The target is a monooxygenase from Streptomyces, with this sequence: MTAIFANTLTLKDPENQEAAKDLEETITEAGAFMQRQPGFRSFRLVRSPKTPESYLIYAEWDDVQVLEAAIAQPDVRTRAAHVRELTQGAPKIYEVVAQADLPA

The starting binder is a nanobody, numbered sequentially along its chain: EVQLVESGGGLVQPGGSLRLSCAASGFIDSIRKAGWFRQAPGQEREFVALIFYRSGFTDYEDSAKGRFTISRDNAKNTVYLQMNSLKPEDTGVYFCAANERLSARRTDYDYWGQGTQVTVSS

Structure prediction before any mutation:
């Protein structure tokens, strides 16, 4: 069953532009590692245009087991620790219960 | 605009080594990621290696791991590909690529060089 990783992140220091750059690059590098892991489908890091200190990681995986295996990797854990230095986060794992796509 | 110029290609025997260089010019302060690709005649261009500028994080295509090393010299605005233990299968035109956008995708690059020929044959 398709699994979703979502993490709502708020920068601890919203006025620090270097912290924002550091966060974005750290997460992007984690994504580069993750895209090679079994069961990876996609990831996005998004930012609120009205509250730009607020970000969301949204990633799709084949199932919860492959997602949990990927986030346990040392490279991911090291980068996650750095993300926690920069942000207040709320990571959660979800299963898809409904979806719709544009017709083919 | 960013311009990329590769050099260092040539003819080498199997088992040999080459070091490719990619010199960047223009509005280079915006570059966040660089990579190397190769293309054999009649085949699609394939990913070889990438490097993120800020952290130095690198990633490689499986057949390149352990043989190739991507690196960067900030002072010279140059990205390198050190290729060791070269095989005939490594023959092709090697392209440097660079990206201003943050992207984890191996193939998502804004700028490309003209390419440099690498030929591995006895």

Every structure and outcome here comes from computer predictions of the binding interface, and none has been measured.

We begin with Phe52Lys, in the binder's CDR2 loop, and predicted affinity decreases sharply. The phenylalanine rests against Thr28 and Glu29 on a target helix. Lysine might seem a natural partner for that glutamate, but with it the binder can no longer be placed reliably on the target. The likely lesson is that this spot needs nonpolar packing more than an opposite charge. The starting design remains our incumbent, the best design so far.

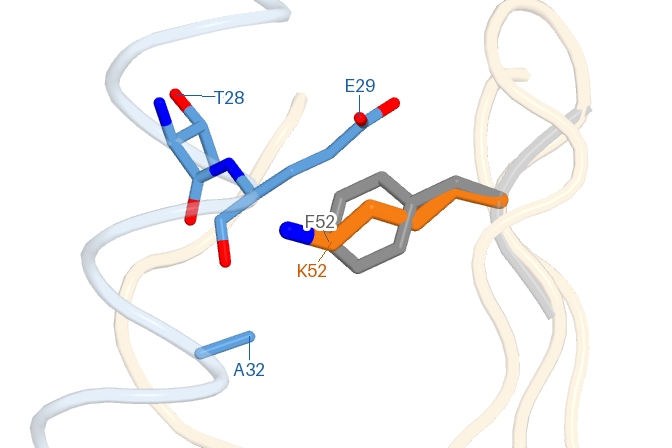
Phe52Lys is laid onto the earlier design's pose near target Thr28, Glu29 and Ala32, with the old side chain gray, the new one orange and target residues blue. These views use one predicted model apiece and draw its polar contacts as dashes; only those that persist from model to model count as bonds in the text.

The next candidate pairs a CDR1 swap with one in CDR2, Ile28Thr/Tyr53Leu, and brings a large increase in predicted affinity. Neither binder position keeps a steady contact with the target, before or after, and the binder's Arg54 actually stops packing against target Asp22. The contacts therefore don't explain the gain, and we can't divide the credit between the swaps. Both go forward in the new incumbent.

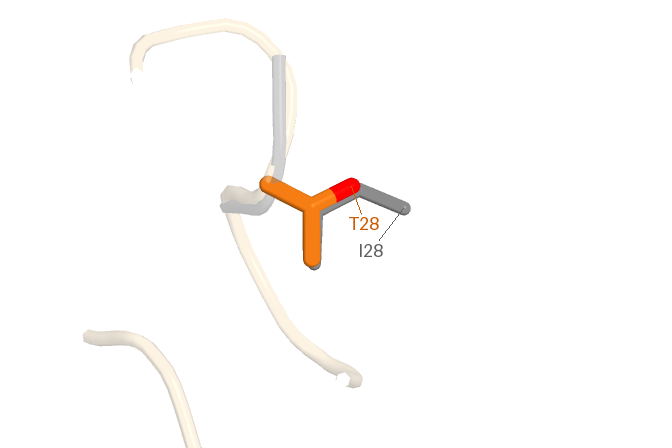
Ile28Thr is shown with the old binder laid onto the new pose and no target residue near enough to draw.

With Asp59Gln/Arg106Asp, in CDR2 and CDR3, predicted affinity falls steeply. In the incumbent, Asp59 forms a salt bridge with the target's Arg36, while the binder's Arg106 holds a like charge near that same residue. After the swaps, Asp106 takes over the bridge and hydrogen-bonds to target Gln35, and Gln59 lies against target Ala32 and Phe33.

On paper that looks attractive, but packing shifts elsewhere too: the binder's Phe57 trades target Ala32 for Arg79, and its Arg54 leaves target Lys21. Perhaps it matters which loop supplies the bridge, though the pair doesn't isolate that. We keep neither swap.

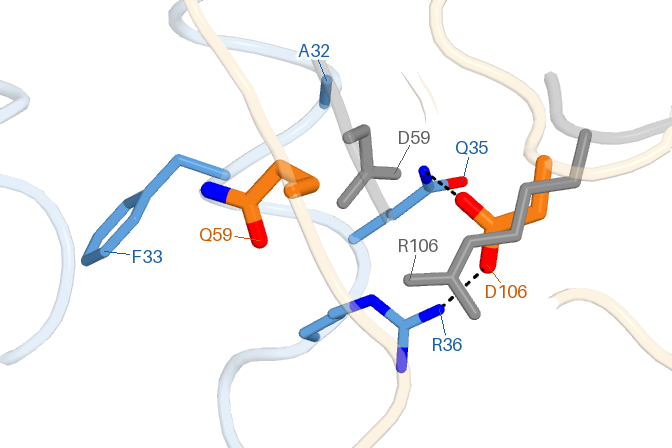
Asp59Gln/Arg106Asp appears with target Ala32, Phe33, Gln35 and Arg36.

Now take Ser103Thr in CDR3, for which predicted affinity decreases greatly. Serine only grazes the target's Thr28, and threonine does the same, so the contacts offer no explanation. Threonine branches close to the backbone and might disturb the shape of the loop, but that is a guess. Serine stays.

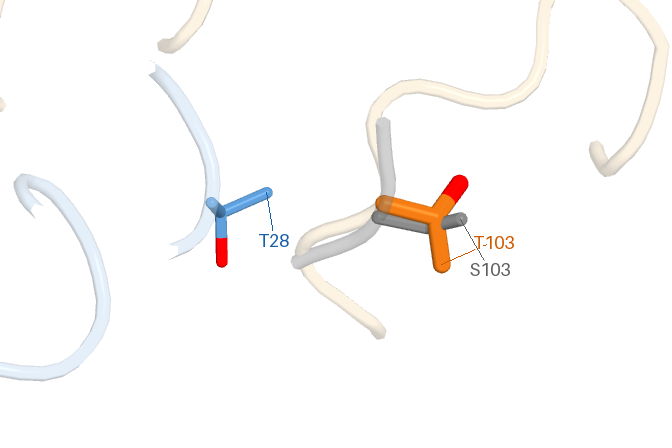
Ser103Thr is drawn beside the target's Thr28.

Back in CDR2, Ser55Met causes a large drop in predicted affinity. The serine hydroxyl makes a hydrogen bond to target Glu29, whereas the methionine candidate has no dependable modelled position on the target. A plausible reading is that a long, greasy side chain gives up the bond and offers this acidic patch nothing in return. The incumbent stands.

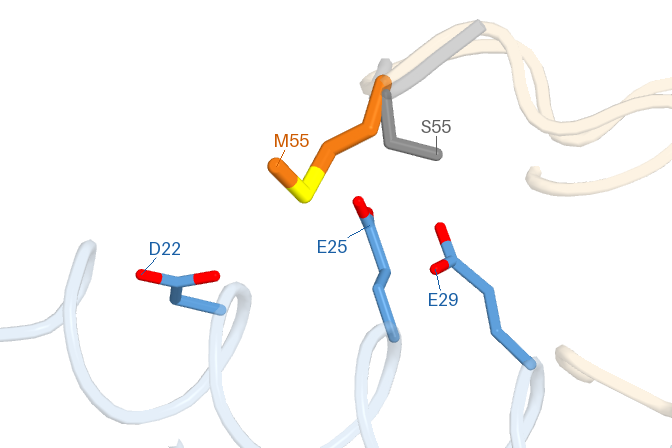
Ser55Met is shown among target Asp22, Glu25 and Glu29.

Phe52Leu/Ser55Arg, in the same loop, leaves predicted affinity essentially unchanged. Leucine only brushes target Thr28 and Glu29, where the ring was packed. Arg55 replaces serine's hydrogen bond with salt bridges to target Asp22, Glu25 and Glu29 and a hydrogen bond to Thr26, but it also approaches the target's positive Arg79. Next door, the binder's Arg54 gains a bridge to target Asp22 while coming close to the like charge of Lys21.

Gains and costs may simply cancel. Since a long side chain can fit at 55, at least beside leucine, size alone probably doesn't account for the methionine result. Neither swap is carried forward.

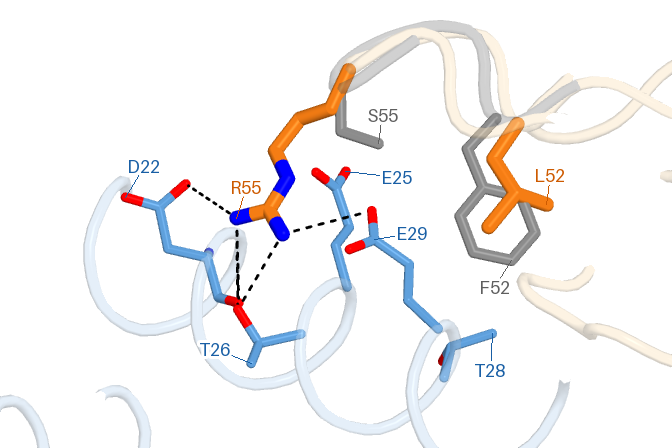
Phe52Leu/Ser55Arg is seen with target Asp22, Glu25, Thr26, Thr28 and Glu29.

Arg54Asp reverses a charge in CDR2, and predicted affinity decreases by a wide margin. The arginine forms salt bridges with target Glu18 and Glu25 and lies along Lys21 and Glu25. With aspartate, no trustworthy arrangement of the complex emerges. We can reasonably infer that a short, negative side chain loses those bridges and is repelled by the glutamates. Arg54 is retained.

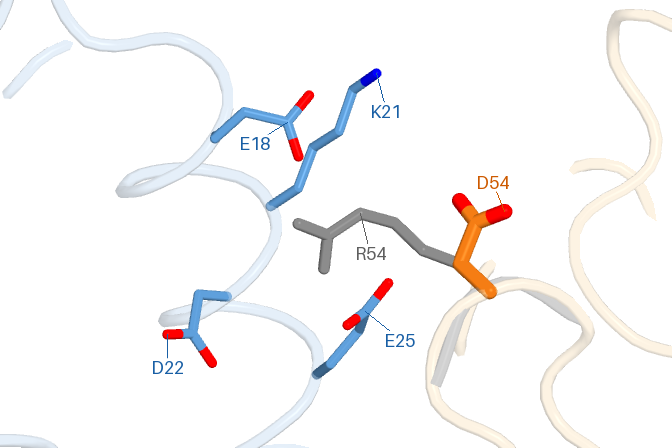
Arg54Asp is laid onto the earlier design's pose, facing target Glu18, Lys21, Asp22 and Glu25.

Moving to CDR1, we have Lys33Gln, and predicted affinity increases. Neither lysine nor glutamine touches the target consistently. This swap comes alone, so it earns the credit, but the contacts can't tell us why; removing a charge may act indirectly on the neighbouring loops. Gln33 joins Thr28 and Leu53 in the incumbent.

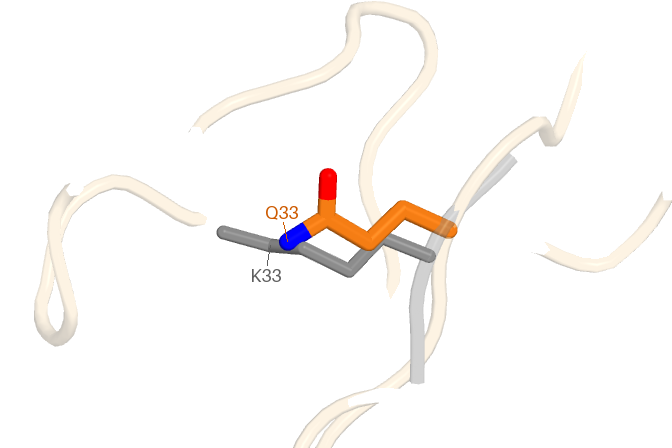
Lys33Gln is shown with no target residue close enough to be drawn.

For Phe52Tyr/Ala104Gly, spanning CDR2 and CDR3, the decrease in predicted affinity is large. Tyrosine keeps the ring's packing against target Thr28 and Glu29, reaches Glu25, and adds a hydrogen bond to Thr28. Glycine, however, loses what alanine had: contact with target Ala32 and a backbone hydrogen bond to Gln35. Among the binder's positive residues, Lys65 and Arg105 move near target Arg36 as Arg106 moves away. A loosened CDR3 is a tempting explanation, but tyrosine isn't tested alone and may contribute. Both swaps are set aside.

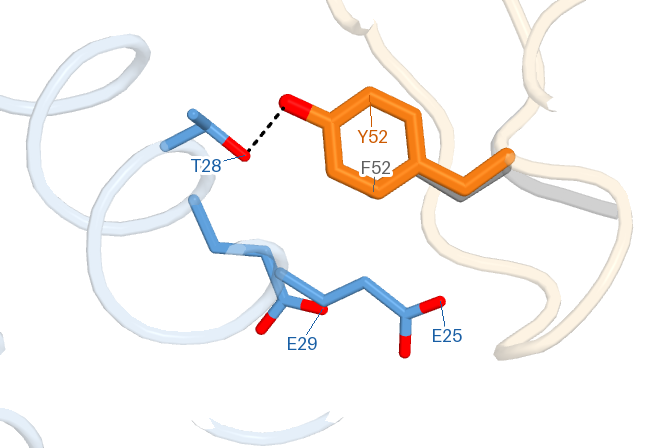
Phe52Tyr appears next to target Glu25, Thr28 and Glu29.

The next candidate carries Arg32His in CDR1, and its predicted affinity is far lower. The incumbent's Arg32 makes a salt bridge with target Glu24. Histidine, shorter and mostly uncharged, finds no lasting partner, and the binder's Leu102 also loses its packing against Glu24. This suggests that the bridge helps hold that part of the helix against CDR3 as well. We keep the arginine.

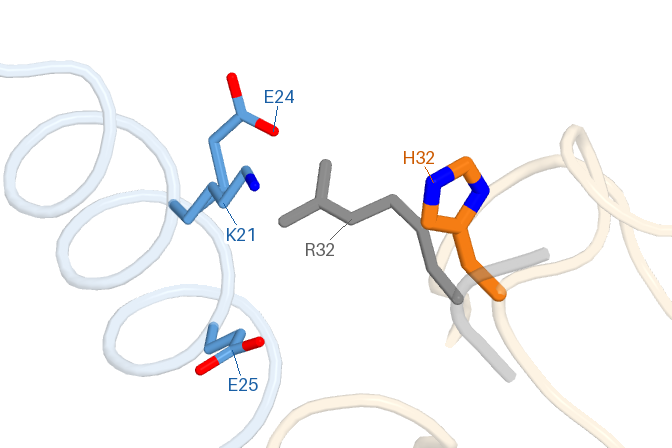
Arg32His is drawn with target Lys21, Glu24 and Glu25.

At the same position, Arg32Trp decreases predicted affinity markedly. Tryptophan does reach the target, leaning on Lys21, but the salt bridge to Glu24 is gone, and once again the binder's Leu102 parts from that glutamate. Taken together, these candidates suggest that an aromatic ring can't stand in for arginine's reach and positive charge. The incumbent is unchanged.

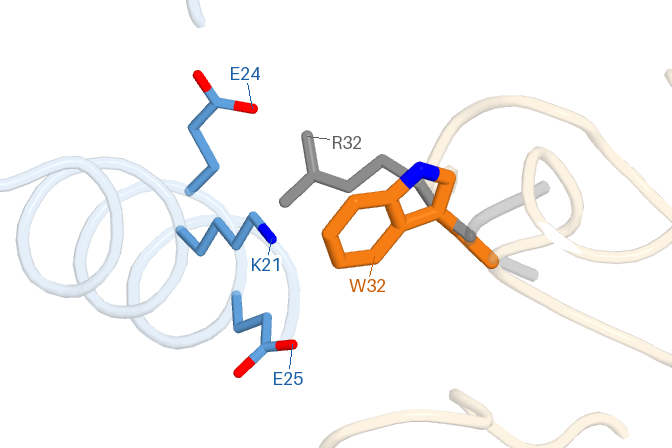
Arg32Trp is shown near target Lys21, Glu24 and Glu25.

Returning to CDR2 with Phe52Arg, we see predicted affinity drop a long way. The ring that covered target Thr28 and Glu29 is removed, and the prediction fails to settle on a credible complex. Arginine thus behaves like lysine here. Although the target surface is acidic, this particular position seems to be a poor home for a positive charge, and Phe52 stays.

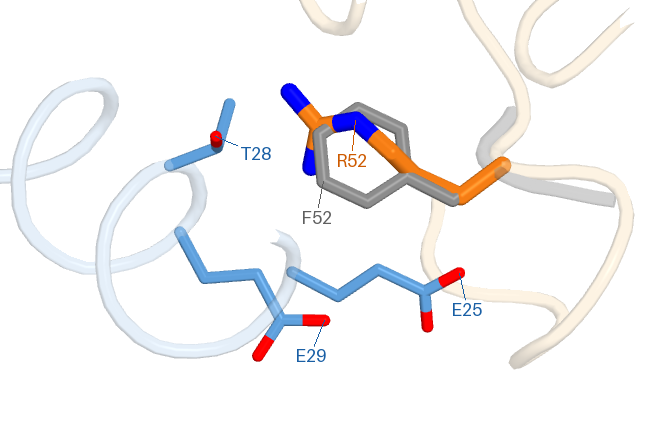
Phe52Arg sits alongside target Glu25, Thr28 and Glu29.

Phe57Asn/Ala104Tyr takes a ring out of CDR2 and puts one into CDR3, and predicted affinity decreases heavily. Phe57 lay against target Glu29 and Ala32; asparagine keeps only Glu29, now with a hydrogen bond. Tyr104 spreads over target Thr28, Glu29 and Ala32 and also hydrogen-bonds to Glu29, but alanine's backbone bond to Gln35 disappears.

Meanwhile the binder's Phe52 and Ser55 lose their hold on target Glu29, and its Asp59 loses the bridge to target Arg36. The new contacts appear to displace established ones, though we can't assign that to either swap alone. Neither is kept.

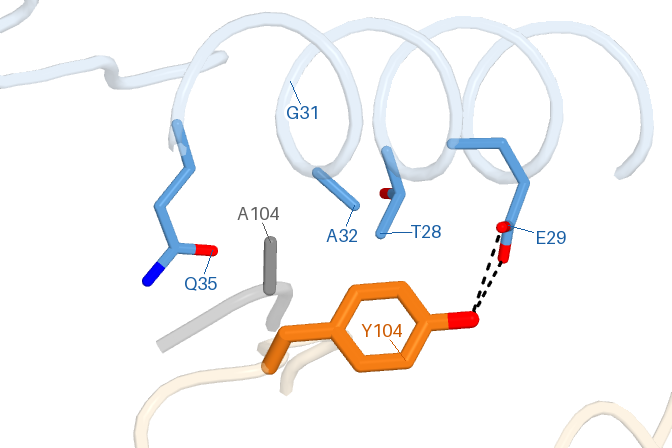
Ala104Tyr is shown with target Thr28, Glu29, Gly31, Ala32 and Gln35.

Within CDR3, Ala104Val/Arg105Asn gives about the same predicted affinity as the incumbent. Valine preserves the contact with target Ala32 and the backbone bond to Gln35, and adds packing against Gln35. Asparagine removes a positive charge from the vicinity of target Arg44 without finding a steady contact of its own, and the binder's Ser55 now touches target Glu25. A slightly larger nonpolar residue seems acceptable at 104, at least in this pairing, but the incumbent holds its place.

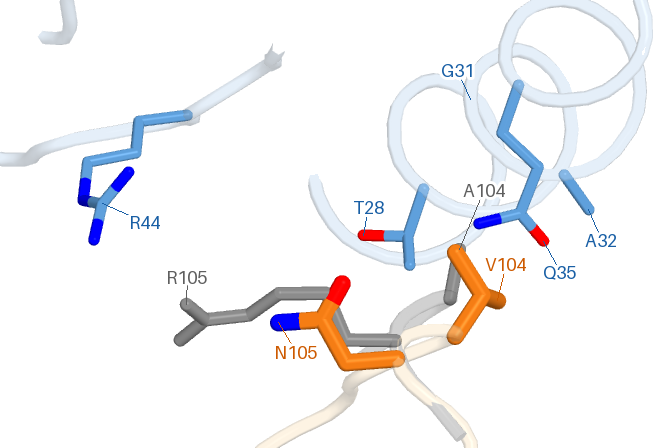
Ala104Val/Arg105Asn appears with target Thr28, Gly31, Ala32, Gln35 and Arg44.

Next comes Phe52Leu on its own, and predicted affinity hardly moves. Here leucine nestles against target Thr28 and Glu29 as phenylalanine does, while the binder's framework Lys65 comes near the like charge of target Arg36. Set beside lysine and arginine, this suggests that position 52 needs a hydrophobic side chain, which doesn't have to be aromatic. The incumbent keeps phenylalanine.

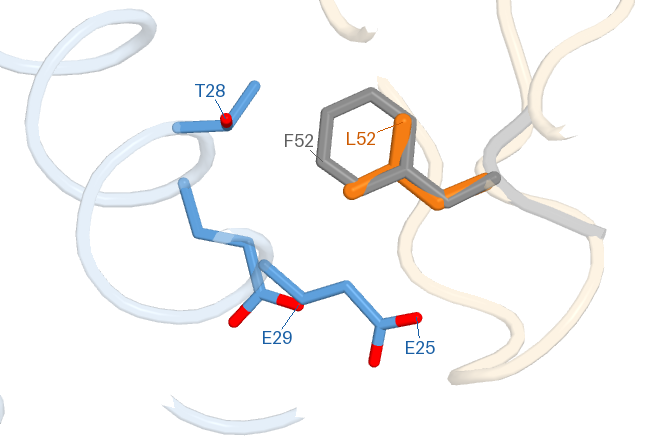
Phe52Leu is drawn against target Glu25, Thr28 and Glu29.

With Ser103His/Ala104Asn in CDR3, predicted affinity decreases. Histidine gives up serine's faint touch on target Thr28. Asparagine lies against target Ala32 and Gln35, but the backbone hydrogen bond to Gln35 is lost. The binder's Arg105 also shifts from target Arg44 toward Arg36, as its Arg106 withdraws. The loop may be sitting less comfortably, and either swap could be responsible. We carry neither forward.

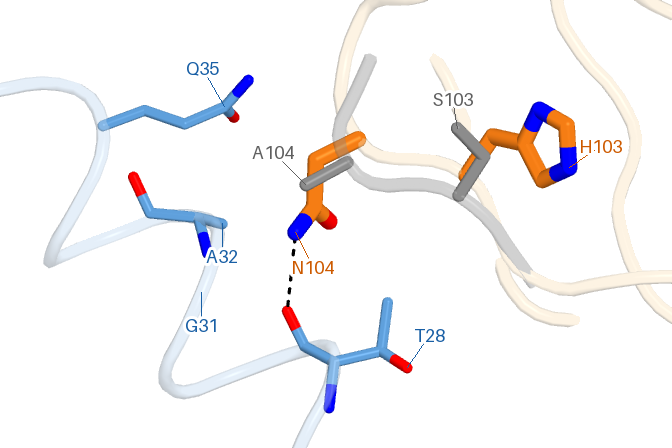
Ser103His/Ala104Asn is seen beside target Thr28, Gly31, Ala32 and Gln35.

Gln33Lys/Arg105Asn restores the original lysine in CDR1 alongside a CDR3 swap, and predicted affinity stays roughly level. Position 33 still has no steady contact with the target. Asn105 removes the like charge near target Arg44 and hydrogen-bonds to Gln35, while the binder's Ala104 loses its backbone bond to that same residue. Because glutamine at 33 helped earlier, Asn105 may be offsetting its removal, but no candidate tests Asn105 alone. The incumbent remains.

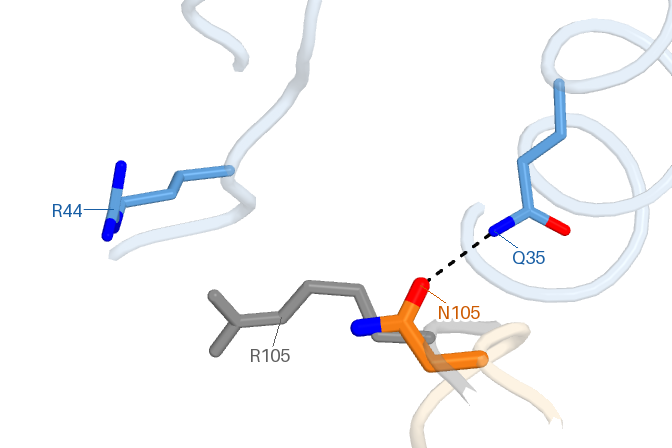
Arg105Asn is shown with target Gln35 and Arg44.

The best design overall is therefore Ile28Thr/Lys33Gln/Tyr53Leu. Its predicted affinity is far higher than that of the starting nanobody, and its interface is modelled with moderate confidence. Here is its sequence: EVQLVESGGGLVQPGGSLRLSCAASGFTDSIRQAGWFRQAPGQEREFVALIFLRSGFTDYEDSAKGRFTISRDNAKNTVYLQMNSLKPEDTGVYFCAANERLSARRTDYDYWGQGTQVTVSS

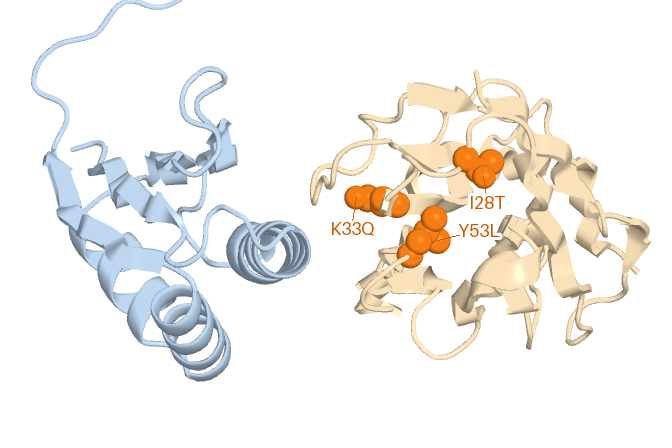
The whole final complex is shown with the target pale blue, the binder pale orange and the side chains that differ from the start as orange spheres.

So what does this target want from a binder? Along its acidic helical face, the predictions favor long, positive side chains at binder positions 32 and 54, with Arg32 reaching target Glu24 and Arg54 reaching target Glu18 and Glu25. They favor a hydrophobic residue at 52, phenylalanine or leucine, over target Thr28 and Glu29. At 55 they favor a side chain that can bond to target Glu29: serine, or arginine when paired with Leu52.

On less direct evidence, from paired swaps, they favor keeping the binder's Phe57 against target Glu29 and Ala32, its Asp59 bridged to target Arg36, and a small nonpolar residue at 104, alanine or valine, beside target Ala32 and Gln35. The binder's Leu102 also lies on the helix, though it is never varied.

The predictions argue against a positive charge at binder position 52, an acid at 54, methionine at 55, histidine or tryptophan at 32, and threonine at 103, and they show that new contacts can come at the price of existing ones. The gains in predicted affinity come from the binder's Thr28 and Leu53 together and from its Gln33, none of which steadily touches the target. What the predictions favor, then, is preserving the residues that carry the interface while exploring the loop positions around them.